Side-chain swaps in a nanobody modelled against a Methanosarcina CARDB domain

The nanobody covered a face of β-strands and adjoining loops on a CARDB domain-containing protein from Methanosarcina. This surface combined exposed hydrophobic side chains with a pair of aspartates, bordered by a polar loop. All structures were predicted by computation, and all outcomes were calculated from their interfaces rather than measured.

Target sequence: MTPDEGEYSSVSVEDIEVKSLSEEYSTPSSEGKGDVLNVTACIINADKADSSALLILFELKNTDSSEPSSSREVATKNVELDSIKGRSMLYQSVQLTVPGPGTYDIDVFVSEEGKTPSTGLGMVFLVGEEGEVGTF

Starting nanobody: EVQLVESGGGLVQPGRSLTLSCAASGFTTSSYIMGWYRQAPGKQRELVAAIAGSVTEYADSVKGRFTISRDNAKNSIYLQMNSLRPEDTALYYCAAYEKRGFDSYYYWGQGTQVTVSS

The predicted pose of the binder on its target:
């Protein structure tokens, strides 16, 4: 007898892209007090049926410079969606502010109403002195 | 198995230079955030420099004096330390950071000692 795991979601996070927006709106006299990142998640519904309601959670954390296995939350954003059509994908963006240069983690979770567990994806990136984003 | 091996530490006089090397095996450094950390006796370990792609970050105390670099052909990172000061005395660690799914993994070398004394 197989356990009933049929309540797992077919909605998943397939990719995350992080870009700095500072070069568009930064002023030359700014001291770099914060930088705005555009974080885009690619969300896919692999099922033939439309999804139930979704909650997408973006969590940004900053690695502690003295204890690199430790991190602290910097920002979160939630996005609520009614549905993603069957066999379709959606690009969802949010803007998040970083306090300065450092090493950052971004985790993106998607939860479908009535389904468990949540699925998600994370990535790590570096923010430089000019707000530039480095990955890999 | 992931290994990071630091070398190049030693005893030097203030104002002199050293280059630290970190050879990586078991993974490709270009797929990780790589960094140098240091720990002086009685102090917390602190970030010195980090590199990801072409982007670098430095601790305020070393900016303008230290330079991190990566040689992909040798799968190694380096720390060029110029104008050394007694307060740079510490055990220097090479580190690599990766994230798979939601799990974060940190890899550390054994460290190489740098002592700056007259």
């Amino acid at each position: 007898m197989t356990p009933d795991e049929g309540e797992y979601s077919s909605v998943s996070v397939e990719d995350i892209e992080v870009k700095s927006l500072s070069e568009e709106y930064s002023t030359p006299s700014s001291e770099g007090k914060g930088d705005v990142l555009n974080v885009t998640a690619c969300i896919i519904n692999a099922d033939k049926a439309d999804s139930s309601a979704l909650l997408i959670l973006f969590e940004l954390k900053n690695t502690d410079s003295s204890e690199p296995s430790s991190s602290r939350e910097v920002a979160t954003k939630n996005v609520e969606l009614d549905s993603i059509k069957g066999r379709s994908m959606l690009y969802q963006s949010v803007q998040l502010t970083v306090p300065g240069p450092g090493t950052y983690d971004i985790d993106v979770f998607v939860s479908e109403e009535g389904k468990t567990p949540s699925t998600g994806l994370g990535m790590v990136f570096l923010v430089g002195e000019e707000g530039e984003v480095g990955t890999f | 198995e992931v290994q990071l091996v630091e070398s190049g530490g030693g005893l030097v006089q203030p104002g002199r230079s050293l280059t630290l090397s970190c050879a990586a095996s078991g993974f490709t450094t270009s797929s990780y955030i790589m960094g140098w950390y240091r720990q002086a006796p009685g102090k917390q370990r602190e970030l010195v420099a980090a590199i990801a792609g072409s982007v670098t970050e430095y601790a305020d105390s070393v900016k303008g004096r230290f330079t991190i670099s990566r040689d992909n052909a040798k799968n190694s990172i380096y720390l060029q330390m110029n104008s050394l000061r007694p307060e740079d005395t510490a055990l220097y660690y090479c580190a690599a950071y990766e994230k798979r799914g939601f799990d974060s993994y940190y890899y550390w070398g054994q460290g190489t000692q740098v002592t700056v004394s007259s």

Numbering is sequential along each chain and follows no antibody scheme. At the start, the binder's CDR1 and CDR2 loops lay over target V124 to L126, its CDR3 reached target D105, D107 and F109, and its framework met the target loop around S65 to P68. Each design was made by swapping binder residues in the running best, initially this nanobody.

The G53V, F102W and Y106I variant was predicted to engage the target far less strongly than the running best did, and was dropped. Binder F102 had rested against target D107, F109, G120 and L121, Y106 had hydrogen-bonded to the backbone of target P68, and G53 had grazed the target's C-terminus. Added bulk at 53 or 102 may have been hard to accommodate, but the variant could not be placed reliably, and no single swap could be blamed.

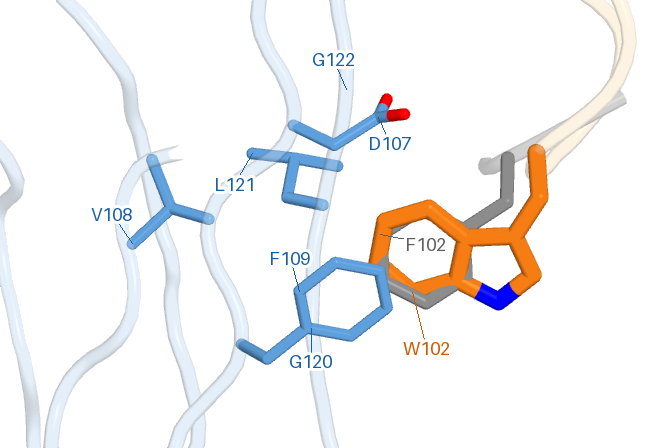
The F102W swap beside target D107, F109 and L121, with the old side chain gray, the new one orange and target residues blue. Each close-up shows one of several predicted models, with close polar atoms joined by dashes; a bond that most other predictions lack is treated as absent in the text.

The Y58N, Y97N and S104D swaps seemed to hurt predicted binding severely and were discarded. Binder Y97 had lain against target T103 and V124 and hydrogen-bonded to D105. The variant again lacked a dependable placement. Because binder S104 had been close to target D105, repulsion between two aspartates was one possible cause.

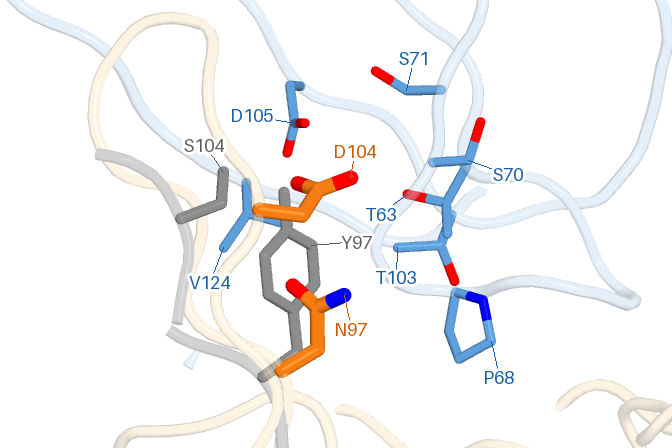
Y97N and S104D, laid onto the earlier design's pose, near target T63, T103, D105 and V124.

Once Y97I was made alone, the modelled interaction was preserved about as in the running best, which stayed in place. Isoleucine only brushed target T103 and V124 and could not hydrogen-bond to D105, although binder S104 took up such a bond. The tyrosine's ring and hydroxyl therefore appeared dispensable.

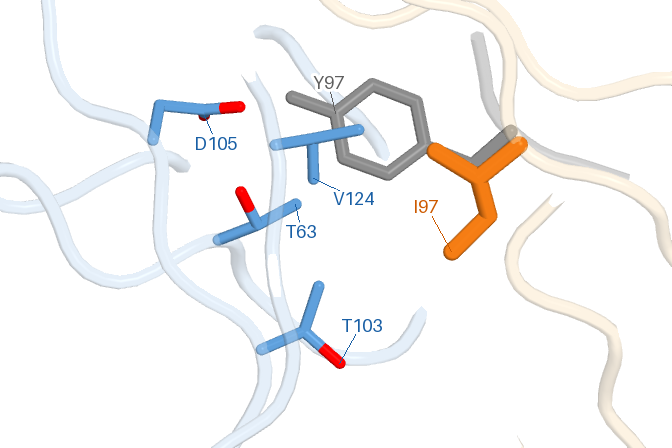
Y97I beside target T63, T103, D105 and V124.

The combination of S31T, E57Y and F102L was likely an improvement in predicted binding, and it became the running best. In CDR2, Y57 covered target P101, G102 and L126 as glutamate had, though without the hydrogen bond to the G102 backbone. Binder L102 kept the phenylalanine's partners, T31 remained peripheral, and Y97 drew away from target T103 and D105. Removing a negative charge near an acidic target may have helped, but the contacts did not clearly explain the gain.

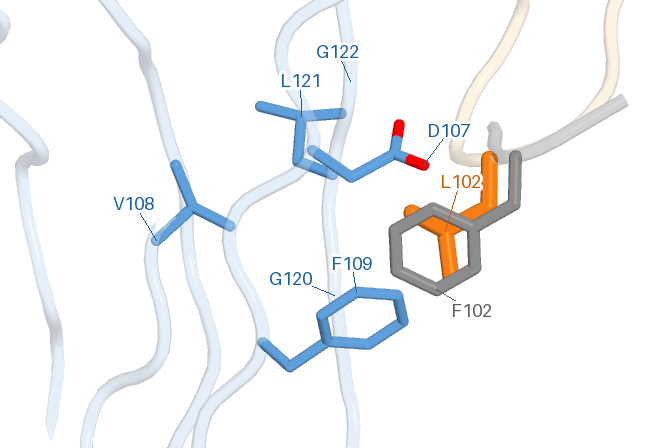
F102L against target D107, F109, G120 and L121.

Predicted affinity for the T31V, Y32I and K99M variant went down sharply, and the swaps were not kept. Binder K99 had formed salt bridges with target D105 and D107 while lying along G122 to V124. Methionine, similarly long but uncharged, retained only the contacts with D105 and V124. The lost charge pairing was the most plausible cause, although the CDR1 swaps, which brought I32 against target F136, may have contributed.

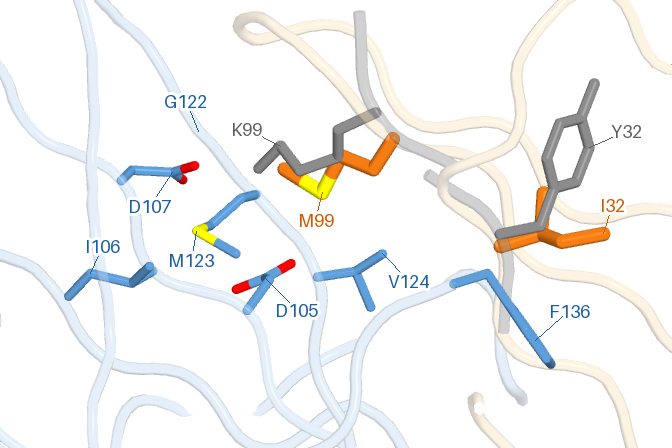
K99M and Y32I with target D105, D107, V124 and F136.

The Y57S, Y97I and R100G variant was computed to engage the target about as strongly as the running best did, and was not adopted. Binder S57 gave up target P101 but kept L126 and hydrogen-bonded to the G102 backbone, perhaps an even trade. Binder position 97 made only slight contact before and after, and position 100 had no consistent partner.

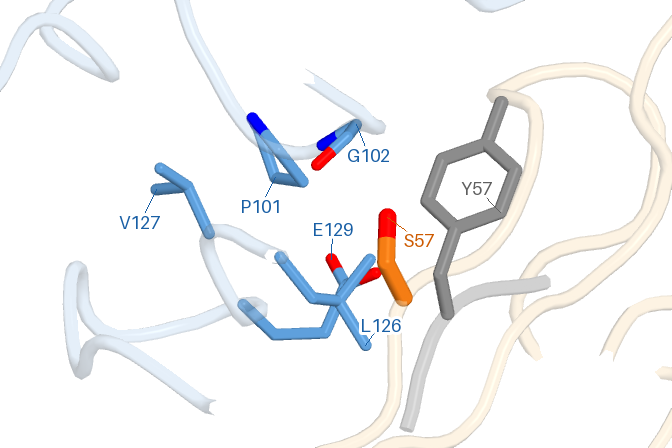
Y57S beside target P101, G102 and L126.

The S30W, A52H and L102Q swaps seemed to hurt in the prediction and were set aside. Binder W30 settled against target F136, and H52 added contacts with target F125 and F136 and a hydrogen bond to the L126 backbone. Binder Q102, however, lost target D107 and put a polar amide beside the hydrophobic F109 and L121. That mismatch, or the cost of burying histidine, may have outweighed the added contacts.

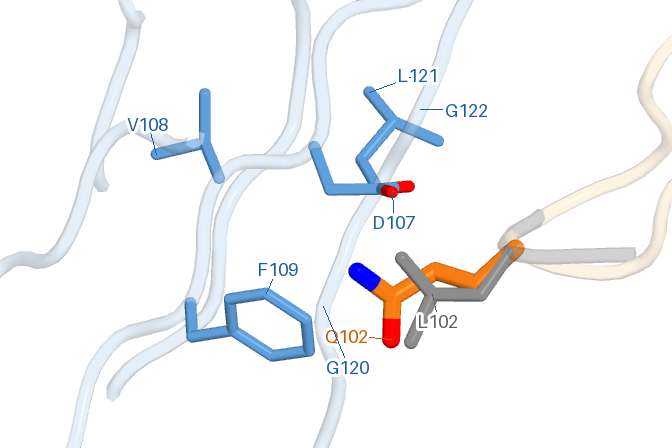
L102Q beside target D107, F109, G120 and L121.

With the reversion T31S, the predicted interaction was essentially preserved, and the running best kept T31. Both residues merely skimmed target F136. This suggested that the earlier gain had come from E57Y, F102L or both.

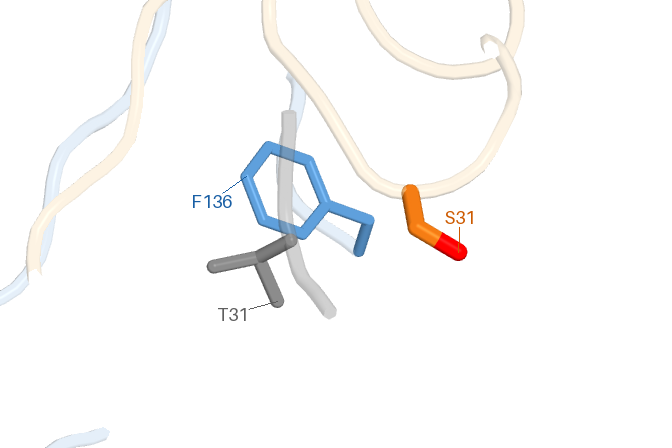
T31S near target F136, with the old binder laid onto the new pose.

The set of Y57H, Y58L and S104R was likely a wash for computed binding and was not carried forward. Binder H57 covered the same patch as tyrosine, and L58 stayed at the fringe near target E129. Binder R104 gained a salt bridge with target D105 and a hydrogen bond to T63, while Y106 lost its packing against target P68. Exposed charge pairs compete with water, which may explain why the new one brought no net benefit.

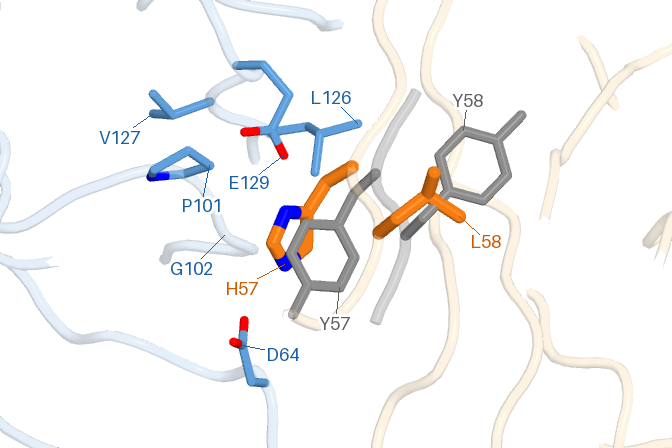
Y57H and Y58L near target P101, G102, L126 and E129.

Predicted affinity for the Y57R, K99R and Y106Q variant stayed about the same, leaving the running best unchanged. Binder R99 kept the salt bridges to target D105 and D107, consistent with charge mattering more there than exact shape. Binder R57 retained the tyrosine's partners, and Q106 hydrogen-bonded to the target backbone at S65 and S66 in place of P68.

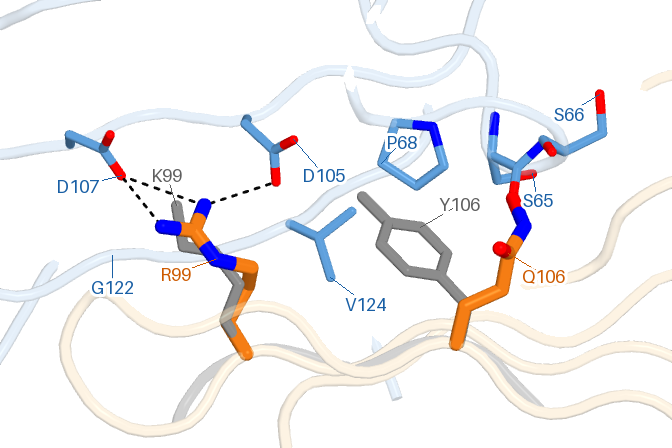
K99R and Y106Q with target S65, S66, P68, D105 and D107.

The Y32F, I33L and Y106F design was expected to engage the target about as strongly as the running best, and did not replace it. Binder F32 remained marginal, and L33 stayed on the hydrophobic strand face, exchanging target F125 for F136. Binder F106 lost the hydrogen bond to target P68 and lay against S66, so that hydroxyl did not appear essential.

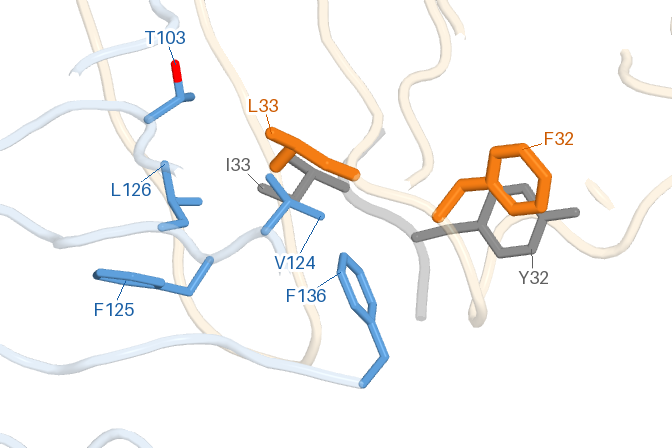
I33L and Y32F over target V124, F125, L126 and F136.

The single swap E98T seemed to help predicted binding, and it entered the running best. Both side chains at this CDR3 position made only glancing contact with target V124. Elsewhere, binder A52 gained contact with target F136, and binder K63 with target E129. The benefit was probably indirect, arising from less repulsion by the acidic target or from a β-branched residue steadying the base of the loop.

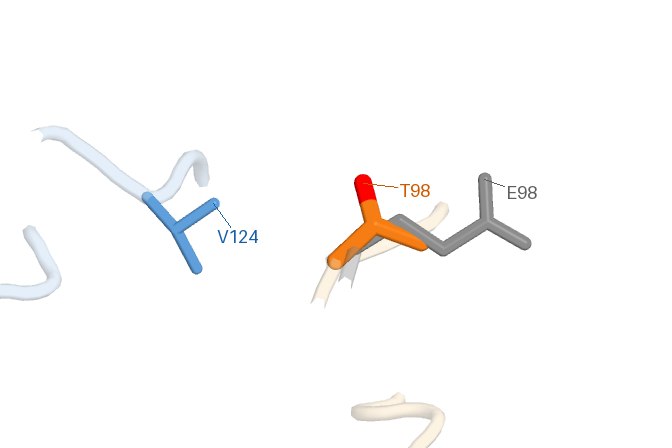
E98T near target V124.

Once S30G, Y97I and S104L were made, the modelled interaction was strengthened, and all three were carried forward. Binder I97 exchanged a hydrogen bond to target D105 for contact with T103, and L104 reached target T63, where serine had had no regular partner. In CDR1, T31 hydrogen-bonded to the backbone of target V124, and Y32 formed a main-chain hydrogen bond with target F136. Glycine may have let that loop settle closer. Y97I had been neutral alone in an earlier background, which pointed to the other swaps or to the combination.

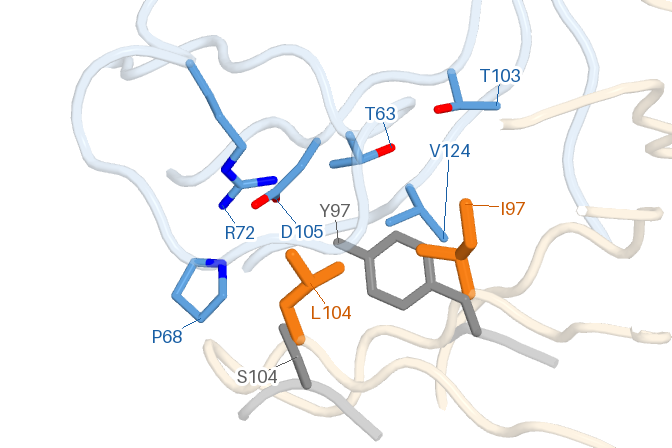
Y97I and S104L beside target T63, T103, D105 and V124.

The combination of I33L, V55M and Y106S was likely a large setback for predicted binding and was rejected. Binder V55 had fitted against target L126 and E132 to G134, whereas the longer methionine lost L126 and V133. Binder S106, presumably too short, lost the tyrosine's hydrogen bonds to the backbone of target T63 and S65. The new CDR1 hydrogen bonds also disappeared. Since I33L had been tolerated earlier, the other two swaps were the stronger suspects.

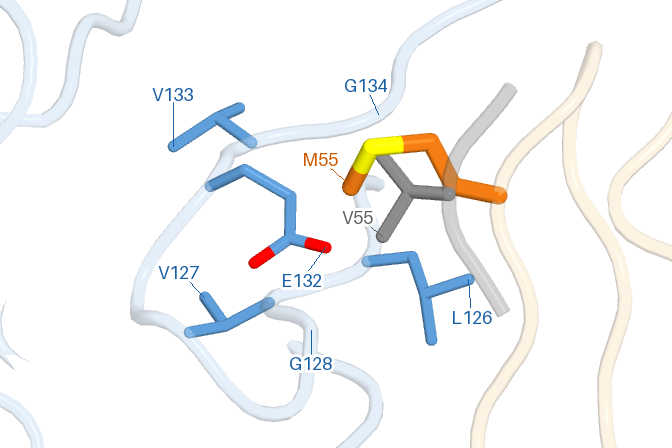
V55M beside target L126, E132, V133 and G134.

Predicted affinity for the T31N, Y32P and I51P variant fell steeply, and the running best stood. Binder N31 lost the threonine's contact with target M123 and its hydrogen bond to V124. Binder P32 lost the main-chain bond to target F136, while position 51 made little contact either way. Proline lacks an amide hydrogen and restricts the backbone, so either proline may have distorted its CDR.

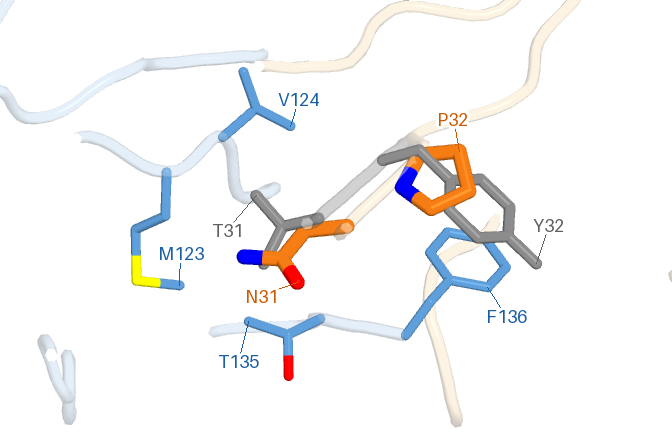
T31N and Y32P near target M123, V124, T135 and F136.

The best design overall carried S30G, S31T, E57Y, Y97I, E98T, F102L and S104L. It was predicted to bind far better than the starting nanobody, and its interface was modelled with confidence.

Final nanobody: EVQLVESGGGLVQPGRSLTLSCAASGFTTGTYIMGWYRQAPGKQRELVAAIAGSVTYYADSVKGRFTISRDNAKNSIYLQMNSLRPEDTALYYCAAITKRGLDLYYYWGQGTQVTVSS

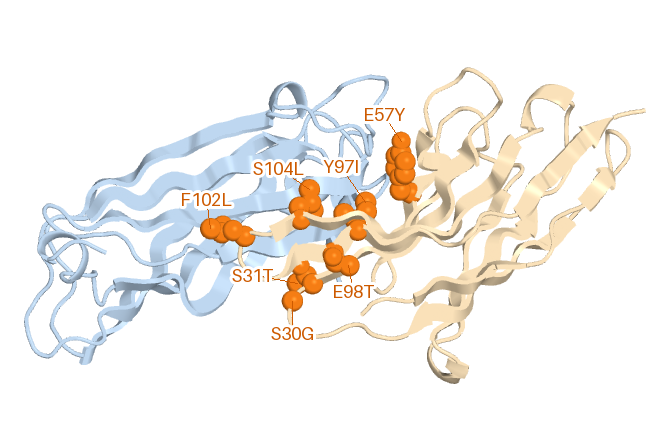
The final complex, with the target pale blue, the binder pale orange and side chains that differ from the start as orange spheres.

Against this target, the predictions favored a positive side chain, lysine or arginine, at binder position 99 to pair with target D105 and D107. Around it they favored compact hydrophobic residues: leucine at 102 against target F109 and L121, isoleucine or leucine at 33 over target V124, and alanine at 52 and valine at 55 beside target L126. They also favored a CDR1 able to hydrogen-bond to the target backbone through positions 31 and 32, and a side chain at 106 that reached the polar loop, as tyrosine, phenylalanine and glutamine did. Binder position 57 accepted varied neutral or basic residues, and 97 needed no aromatic ring.

Designs that shed acidic residues at binder positions 57 or 98 fared better. The features to avoid, each inferred from swaps made in groups, were a neutral residue at 99, aspartate at 104, tryptophan or glutamine at 102, serine or isoleucine at 106, added bulk at 52, 53 or 55, and proline at 32 or 51.